# Walking a Nanobody Across a *Clostridium* Autolysin

The target is an autolysin from *Clostridium*, a member of a class of enzymes that cut the bacterium's own cell wall; the chain shown may be only one domain of it. The binder is a nanobody, a single antibody domain that reaches its target mainly through three loops, CDR1, CDR2 and CDR3. Every structure and every outcome below is computed, not measured: when a change is said to help or hurt binding, that is a model's prediction, and whether any of these designs binds is unknown.

Target sequence: MITGWKSINKKWYFFDEEGNKKSGWIQDGTTWYYLDDSGVMKNGLIKDGEASYFTNVNGAIQTGWIKYGENLYYANLNGVVQTGLVNIDGQPYTFSESGQLMNESTLPIKEAFISNLNTNLN

Starting nanobody: EVQLVESGGGLVQAGGSLRLSCAASGFTSGIGIAYWYRQAPGKEREWVAAIPFFGRTDYADSVKGRFTISRDNSKNTVYLQMNSLKPEDTAVYYCNVESQDSGGYVREYWGQGTQVTVSS

This is the structural model for those sequences.
């Protein structure tokens, strides 16, 4: 019986303690992961209903400022990608309907506050 | 630029042991998920072991109990400890890494390989 994480052809799956392959959101330890309808762990931009999320290369949910592609995004403490007008640390920002930062506020975002998806693997 | 360099291969008698290393350099954020593959002459490349950032290791059935994959994130290095080696383990062993580039896209990288030869 297979339980826990399993890698097949570089795709990662999760099996519960009864050997059932899981799909959707799962929590392993303190970290959340998203598994698609086939049970494959996803990374990058995740759309789930009307909300969007980011996960890193190891599948872990991300929060705060996120660079993905040529664009900046912001995910709240629940991992939900923000859209529209959002105040962050006292500064207003405008995000598109897809979550892309449209313009910076009065002060530029310091690079130290931006999570590169490759840097949040701890 | 990203580089993966394998080392530790060589000639060993059946029942012996070797430890392979894969040193990574040029990664902005380090190794994401690492794998070992091997390719024997005339055969297709086959998967051997996998390790994500936190120790959820997995192995091909042919090496379970004999091989151990591990990583040292402070050195950006992945290891394969190979015990109880058999002649059928003879192959070129490749380090393979998935990591996110500076734009957040997952990229795949391969090392040049290291030869392991197990004599009977």

Residues are numbered sequentially along each chain, not by an antibody scheme.

The starting design sits with all three loops on the target. In the middle, the binder's I33, A50 and P52 pack on the target's W12, while the binder's Y35 packs on the target's K10 and hydrogen-bonds to W12. Two acidic binder residues face two basic target residues: D58 in CDR2 forms a salt bridge with K6, and E108 in CDR3 forms one with K10. CDR3 runs along the target's V57 and G69, with V106 packed on V57. At the other edge, S29 in CDR1 packs on N118 and T119, near the end of the target chain.

Each step below tries one or more changes on the running best, which is replaced only when a variant is predicted to be better.

## Step 1: S29R

S29 lies in CDR1, where its small polar side chain packs on the target's N118 and T119. The change puts a long, positively charged arginine there.

It is predicted to be beneficial, and S29R becomes the running best. R29 hydrogen-bonds to N118 and to the backbone of K67, and packs on N118 and L121. Since this is a single change, the gain belongs to it; the likely reason is that arginine's length and polarity let it make contacts serine cannot.

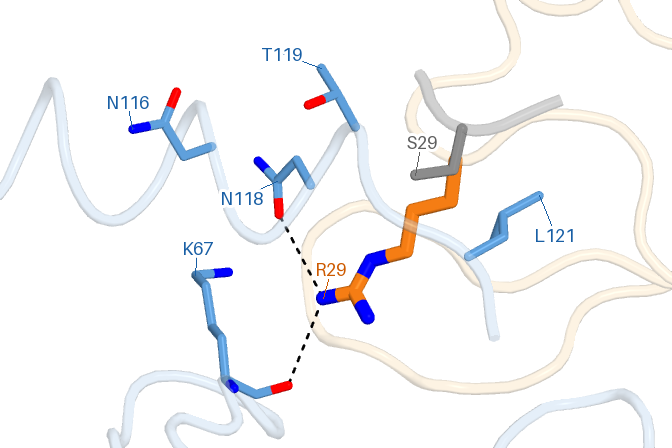
Close-up of S29R, with the old side chain in gray, the new one in orange and target residues including K67, N118 and L121 in blue. Dashes in these pictures mark polar contacts in a single prediction; the text counts only contacts that most of the models share.

## Step 2: Y59N + Y105V + E108Y

Y59, in CDR2, only grazes the target's K6. Y105, in CDR3, packs on Y68 and G69. E108, also in CDR3, holds the salt bridge with K10. The changes bring in a small polar residue, a small nonpolar one and an uncharged aromatic one.

Together they are predicted to be strongly deleterious, so the running best stays. The model finds no placement of this variant that it trusts, so there are no new contacts to read. Losing the negative charge opposite K10 is a plausible contributor, but the three changes cannot be separated.

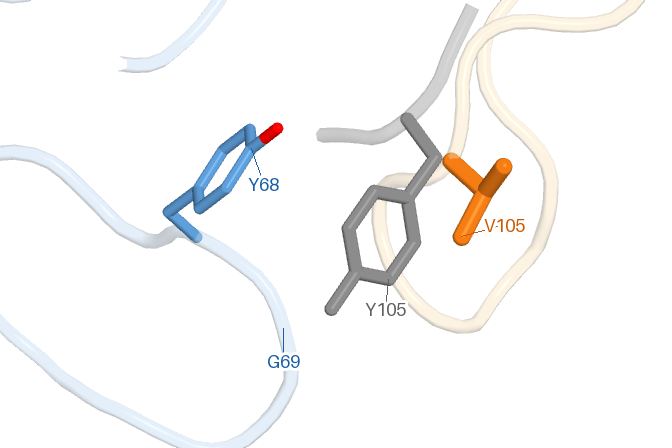
Close-up of Y105V, laid onto the earlier design's pose, with the target's Y68 and G69.

## Step 3: R29L + D58W + N96D

R29 is the arginine gained in step 1. D58 pairs with the target's K6, packs on it and hydrogen-bonds to the backbone of S7. N96, in CDR3, hydrogen-bonds to K10. Leucine, tryptophan and aspartate take their places.

The prediction is strongly deleterious, and the running best is unchanged. Again the modelled position is too uncertain to interpret. D58W removes the negative charge that faces K6, which may matter, though R29L and N96D changed at the same time.

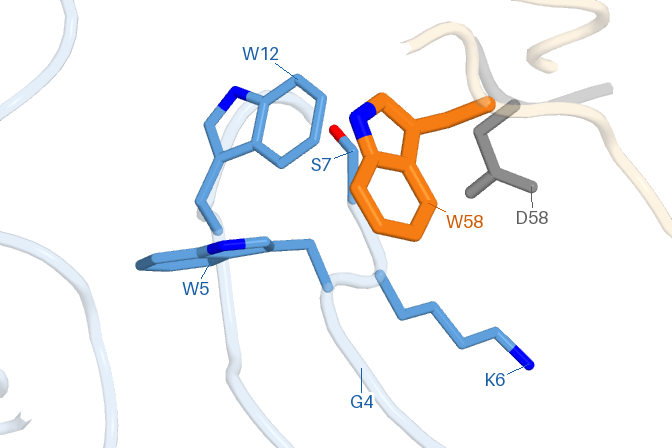
Close-up of D58W, with target residues including W5, K6, S7 and W12.

## Step 4: E98P

E98 sits in CDR3 and makes only light contact with the target's K10 and V57. Proline, which is uncharged and rigid, replaces it alone.

This single change is predicted to be strongly deleterious and is not carried forward. The variant has no reliable modelled pose, and the light contacts of E98 do not explain so large a drop. Loss of a negative charge near K10, or proline's stiffening of the loop, are possibilities only.

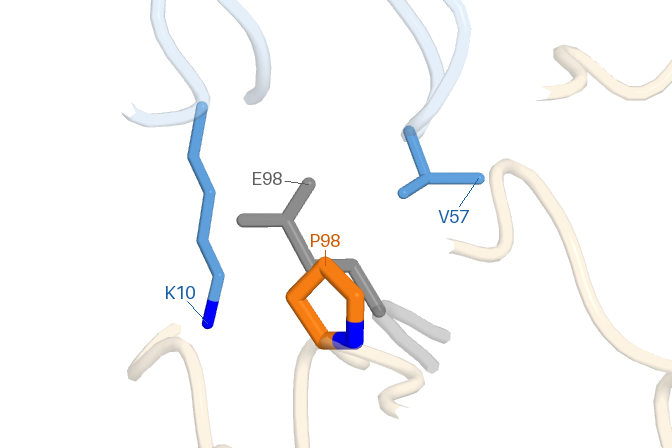
Close-up of E98P, laid onto the earlier design's pose, with the target's K10 and V57.

## Step 5: F53Y + G103E + Y105H

F53, in CDR2, makes a backbone hydrogen bond to the target's N58. G103, in CDR3, shares a backbone-to-backbone hydrogen bond with G69. Y105 packs on Y68 and G69. The changes add a hydroxyl group at 53, a negative charge at 103 and a smaller ring at 105.

The combination is predicted to be neutral, so the running best stays as it was. Both backbone hydrogen bonds survive; Y53 also packs on L121, and E103 on G69. Against that, E103 lies close to the target's E70, a like charge, and H105 keeps only Y68. Small gains and losses may cancel here.

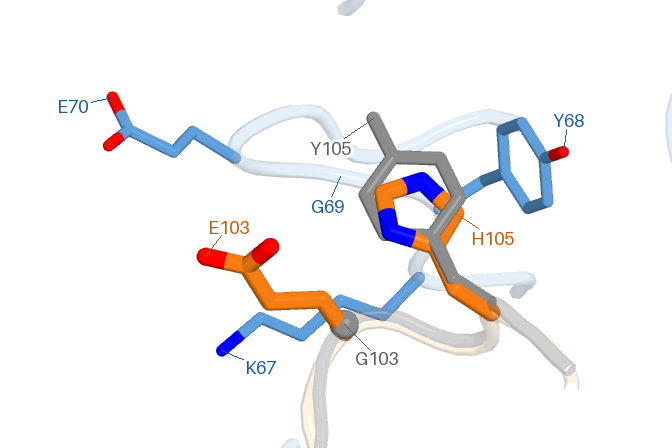
Close-up of G103E and Y105H, with the target's K67, Y68, G69 and E70.

## Step 6: T28A

T28 neighbors R29 in CDR1 and packs on the target's N118. Alanine trims it to a small nonpolar side chain.

The predicted effect is neutral, and the change is not adopted on its own. A28 still brushes N118, while F54 of the binder no longer packs on N122. The threonine's contact seems to have been worth little, perhaps because the side chain is small to begin with.

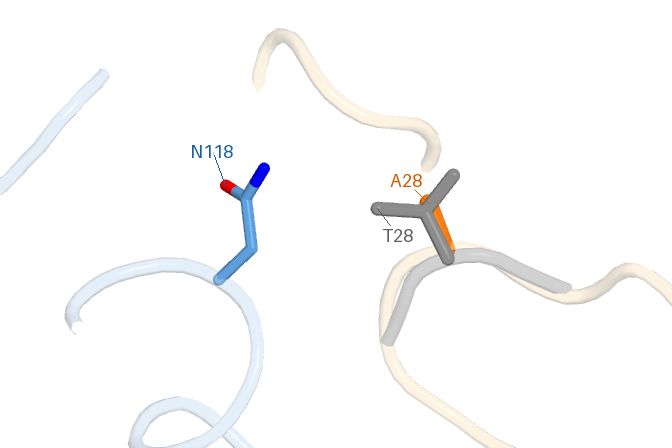
Close-up of T28A, with the target's N118.

## Step 7: D58Y + Y59D + E98M

Here the acid at 58, which bridges to the target's K6, becomes tyrosine, while its neighbor Y59, which only skims K6, becomes aspartate. In CDR3, E98, lightly touching K10 and V57, becomes methionine.

The set is predicted to be strongly deleterious, leaving the running best in place. No dependable pose emerges. Moving the negative charge one position along the chain does not evidently replace D58, but the loss of E98 could also contribute.

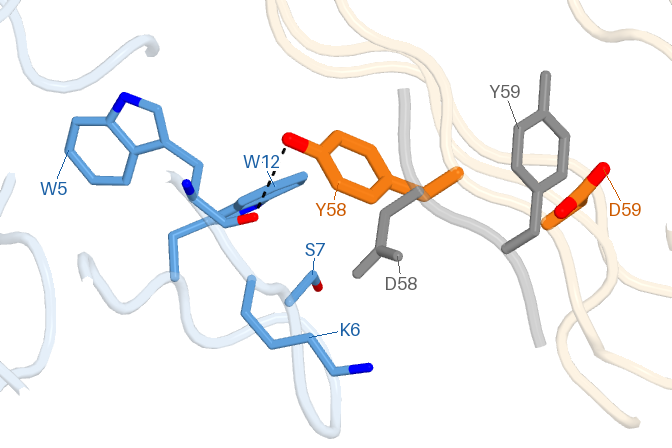
Close-up of D58Y and Y59D, with the target's W5, K6, S7 and W12.

## Step 8: T28A + P52M + E108D

T28A returns, now with two partners. P52, in CDR2, packs on the target's W12, and E108 forms the salt bridge with K10. Methionine is longer and more flexible than proline; aspartate is a shorter acid than glutamate.

This combination is predicted to be beneficial, and all three changes enter the running best. M52 packs on W5, W12, M41 and N58, and D108 keeps the salt bridge with K10. T28A alone was neutral, so the gain more likely involves the other two. The wider nonpolar contact of M52 is a reasonable explanation, though nothing isolates it from E108D.

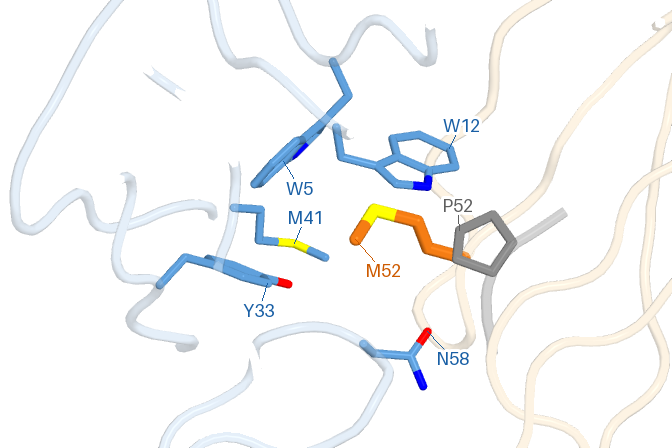
Close-up of P52M, with the target's W5, W12, Y33, M41 and N58.

## Step 9: S102N + G104M + V106M

All three positions are in CDR3. S102 makes a backbone hydrogen bond to the target's K67, G104 lightly touches K67 and Y68, and V106 packs on V57. Each receives a larger side chain.

The result is predicted to be strongly deleterious, and the running best holds. The model cannot place the variant with confidence. Added bulk, especially where glycine had no side chain, may disturb the loop, but which change is responsible remains open.

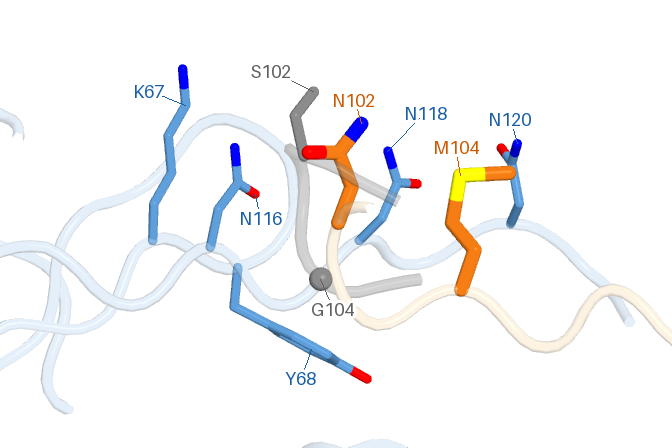
Close-up of S102N and G104M, with target residues including K67, Y68 and N118.

## Step 10: R29K + I31V + Y35N

These are CDR1 changes. In the running best, R29 packs on the target's L121 and makes a backbone hydrogen bond to N122; I31 skims N122; Y35 packs on K10 and hydrogen-bonds to W12.

The trio is predicted to be deleterious and is dropped. K29 does well by contacts, packing on N118, T119 and L121 and hydrogen-bonding to the backbone of L117. V31 and N35, however, have no steady contact with the target. The binder's W47 gains packing on S7 and D58 on W12, but M52 loses W5. Asparagine's small, non-aromatic side chain is the likeliest weakness, since it gives up both of Y35's contacts.

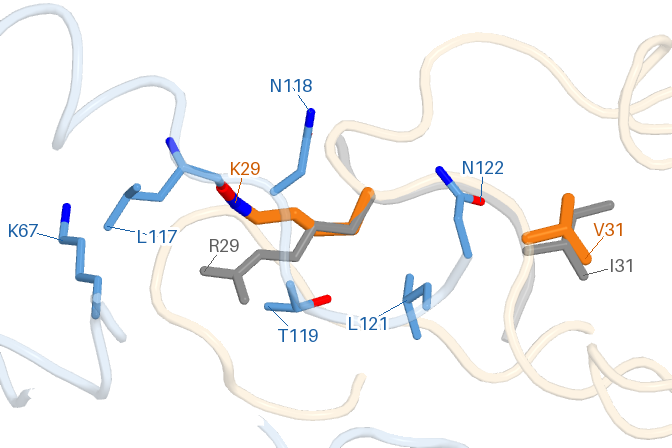
Close-up of R29K and I31V, with target residues including L117, N118, T119, L121 and N122.

## Step 11: G30L + Y105L + V106P

G30, in CDR1, just reaches the target's N122. Y105 packs on Y68 and G69, and V106 on V57. Two leucines and a proline replace them.

The prediction is deleterious, with no change to the running best. L30 finds no lasting contact, L105 keeps both of tyrosine's, and P106 packs on Y68 instead of V57. S102 gains a backbone hydrogen bond to N118, but I33 loses packing on N58, F53 its backbone hydrogen bond to N58, and Q100 its packing on N56. Proline's rigidity may unsettle this stretch, though the three changes are not separated.

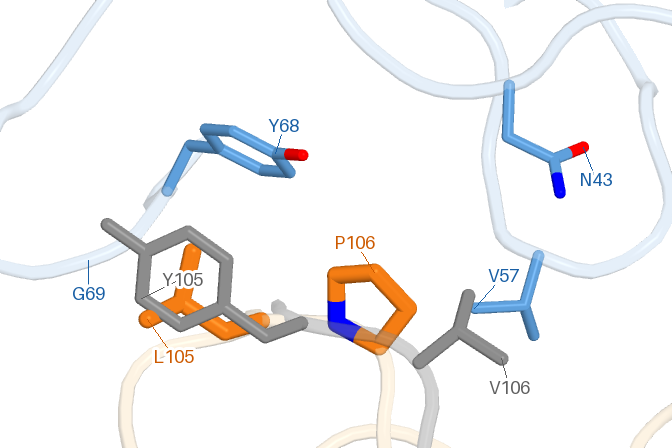
Close-up of Y105L and V106P, with the target's N43, V57, Y68 and G69.

## Step 12: I31V + S102H + Y105D

I31 barely meets the target's N122, S102 offers its backbone hydrogen bond to K67, and Y105 packs on Y68 and G69. The largest shift in chemistry is at 105, from an aromatic ring to a negative charge.

Taken together, the changes are predicted to be deleterious, and they go no further. V31 has no stable contact, H102 only brushes K67 and N118 without the hydrogen bond, and D105 only brushes Y68. A small charged side chain is probably a poor substitute for a ring beside Y68.

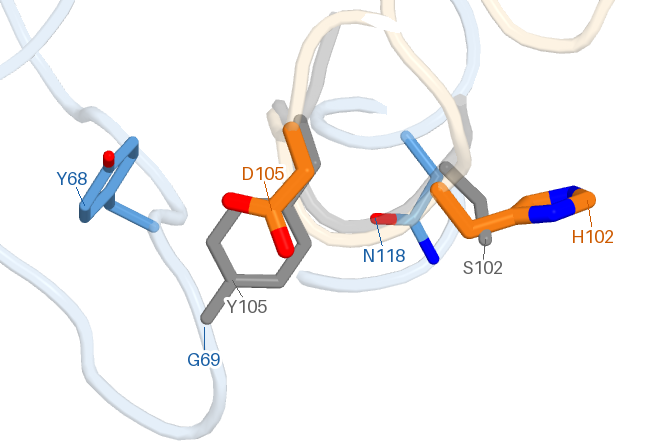
Close-up of S102H and Y105D, with the target's Y68, G69 and N118.

## Step 13: D58P

D58 is changed on its own. It packs on the target's K6, forms a salt bridge with it and hydrogen-bonds to the backbone of S7. Proline can do none of this with charge.

The change is predicted to be strongly deleterious, and D58 stays. P58 packs on W12 instead, and M52 loses its packing on W5. With no other change to blame, the likely cause is the loss of the negative charge that pairs with K6.

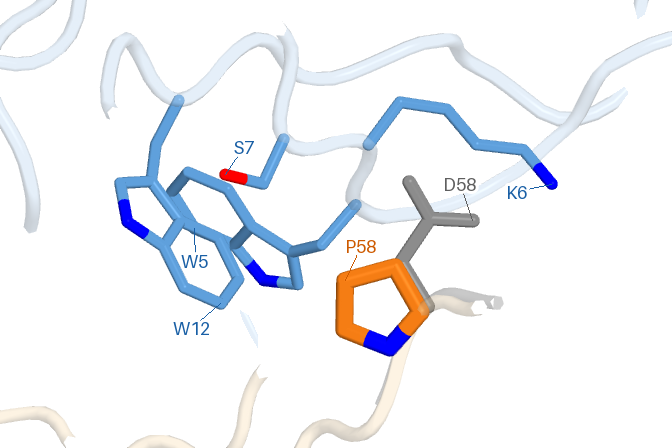
Close-up of D58P, with the target's W5, K6, S7 and W12.

## Step 14: D58N + Y105W + D108H

Two of these positions carry the binder's salt bridges: D58 with the target's K6, and D108 with K10. Asparagine is close to aspartate in size but uncharged, and histidine is no acid either. Y105, packed on Y68 and G69, becomes the larger tryptophan.

The combination is predicted to be strongly deleterious, so the running best remains. No pose is firm enough to read. Losing both acids opposite two lysines is the simplest explanation, though Y105W is not ruled out.

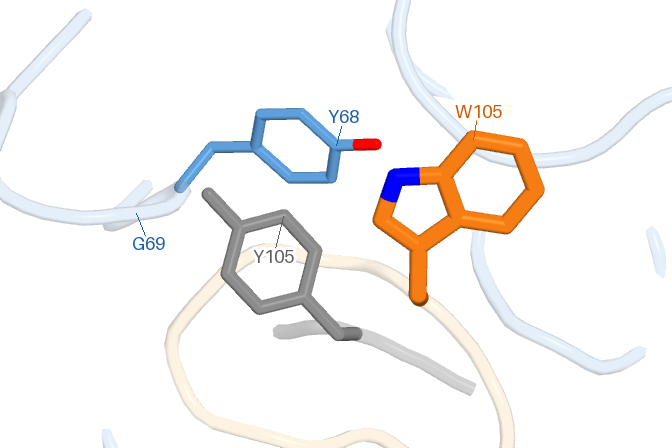
Close-up of Y105W, laid onto the earlier design's pose, with the target's Y68 and G69.

## Step 15: F54H + Y105M + V106F

F54 of the binder, in CDR2, makes slight contact with the target's T31, Y33 and A60. Y105 packs on Y68 and G69, and V106 on V57. The changes bring in a more polar ring, a flexible nonpolar chain and a large aromatic one.

They are predicted to be beneficial together, and all three join the running best. H54 still makes only slight contact, and M105 keeps both of tyrosine's partners. F106 packs on N43, G44, F54, N56, V57 and Y68 of the target. R29 gains a hydrogen bond to the backbone of N118 and Q100 gains packing on L121, while F53 loses its backbone hydrogen bond to N58 and Q100 its packing on N56. The large nonpolar ring at 106 is the likeliest source of the gain, but it was not tested alone.

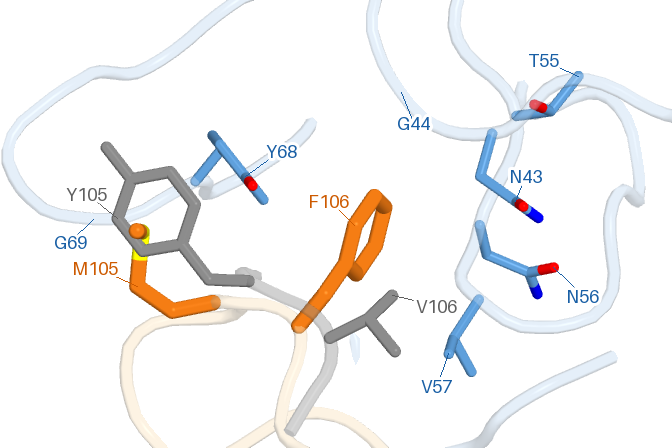
Close-up of V106F and Y105M, with target residues including N43, G44, N56, V57, Y68 and G69.

## Step 16: S99T + M105Y + F106I

S99, in CDR3, grazes the target's V57 and L121. M105 packs on Y68 and G69, and F106 has the broad set of contacts just described. Threonine adds little bulk at 99, tyrosine returns at 105, and isoleucine at 106 is nonpolar but has no ring.

The variant is predicted to be deleterious and is set aside. T99 and Y105 touch what their predecessors touched, but I106 packs only on N43 and V57. New contacts elsewhere, including M52 on N58, H54 on N122 and the returning backbone hydrogen bond from F53 to N58, do not make up the difference. The smaller side chain at 106 is the probable reason.

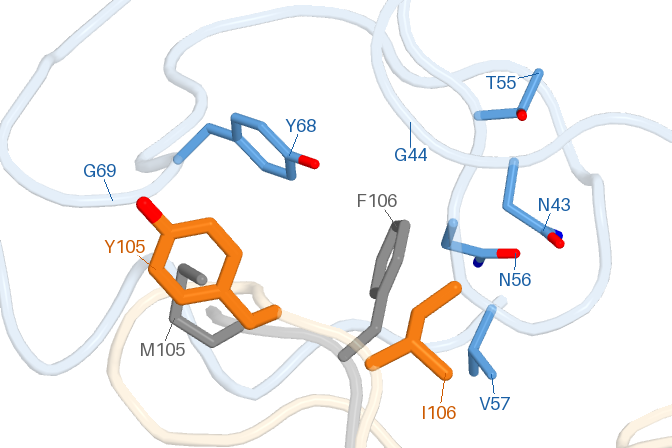
Close-up of F106I and M105Y, with target residues including N43, G44, N56, V57, Y68 and G69.

## Step 17: Y59F + G104Y + F106Q

Y59 skims the target's K6, G104 lightly touches K67 and Y68, and F106 packs broadly around V57 and Y68. Tyrosine adds a large side chain at 104, and glutamine swaps the ring at 106 for a polar chain.

This is predicted to be strongly deleterious, and the running best is kept. F59 still skims K6 and Y104 only brushes K67, while Q106 has no steady contact at all. F53 and Q100 both lose packing on L121, and Q100 loses its hydrogen bond to the backbone of V57. A polar chain probably suits this largely nonpolar contact poorly; bulk at 104 may add to the harm.

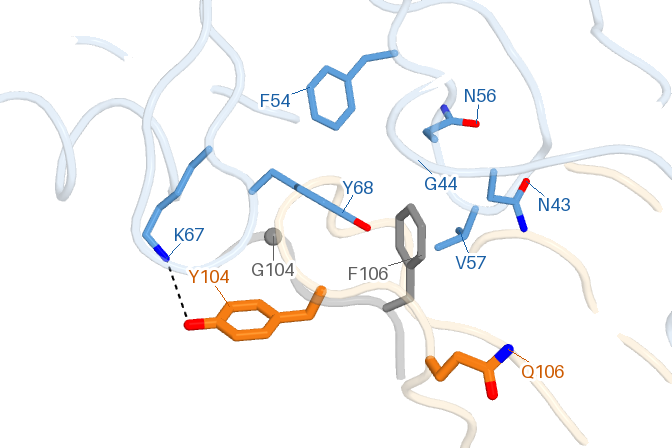
Close-up of F106Q and G104Y, with target residues including N43, F54, V57, K67 and Y68.

## Step 18: G32A + Y35W + N96S

G32, in CDR1, lightly touches the target's V57, N58 and L121. Y35 packs on K10 and hydrogen-bonds to W12, and N96 hydrogen-bonds to K10. Alanine, tryptophan and serine replace them.

The set is predicted to be deleterious and is not taken up. A32 packs on V57, S96 keeps the hydrogen bond to K10, and W35 still packs on K10 but hydrogen-bonds to S7, not W12. M52, F53 and H54 each gain a contact, yet I33 loses N58, F53 loses L121, and Q100 loses its hydrogen bond to the backbone of V57. The bulkier W35 may disturb the center of the interface, but the contacts do not settle it.

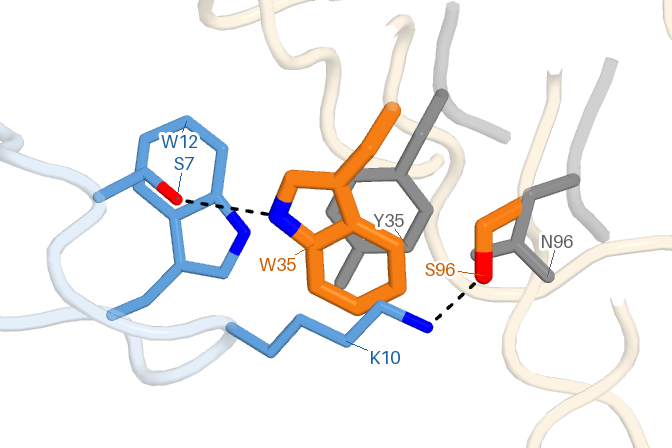
Close-up of Y35W and N96S, with the target's S7, K10 and W12.

## The best design

The overall best is the running best from step 15, which carries T28A, S29R, P52M, F54H, Y105M, V106F and E108D. Against the starting design it is predicted to be strongly beneficial, and the model is moderately confident in its interface.

Final nanobody: EVQLVESGGGLVQAGGSLRLSCAASGFARGIGIAYWYRQAPGKEREWVAAIMFHGRTDYADSVKGRFTISRDNSKNTVYLQMNSLKPEDTAVYYCNVESQDSGGMFRDYWGQGTQVTVSS

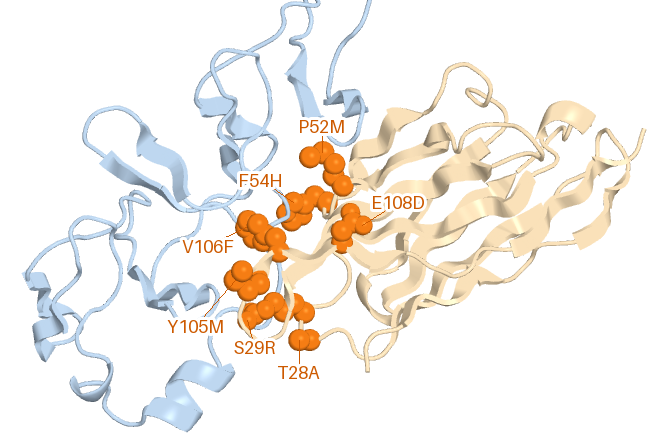
The whole final complex, with the target in pale blue, the binder in pale orange, and the side chains that differ from the start as orange spheres.

## What this target wants from a binder

The predictions favor acids opposite the target's two lysines. Position 58 is the clearest case: aspartate pairs with K6, and tryptophan, tyrosine, proline and asparagine all came with strongly deleterious predictions, proline on its own. At 108, aspartate and glutamate both bridge to K10; the uncharged tyrosine and the histidine appeared only in failing combinations, so the case is good but not isolated.

Around W5 and W12, a flexible nonpolar side chain such as M52 looks favorable, and Y35 beside it is best left alone, since both asparagine and tryptophan there came in deleterious sets. Position 106 seems to want a large nonpolar ring against V57 and Y68. Phenylalanine arrived with a gain, while isoleucine and glutamine each came with a loss.

At the edge near N118 and L121, arginine at 29 is favored over serine by a clean single comparison. Lysine made similar contacts, but in a losing set, so it remains unresolved.

Some positions are more forgiving. Alanine at 28 is neutral, and 105 keeps its packing on Y68 with tyrosine, methionine, leucine or histidine, though not with aspartate. What to avoid is removing the acid at 58, putting proline at 98, where the harm is clear but the reason is not, and, more tentatively, adding bulk at G104, which appeared only in strongly deleterious combinations.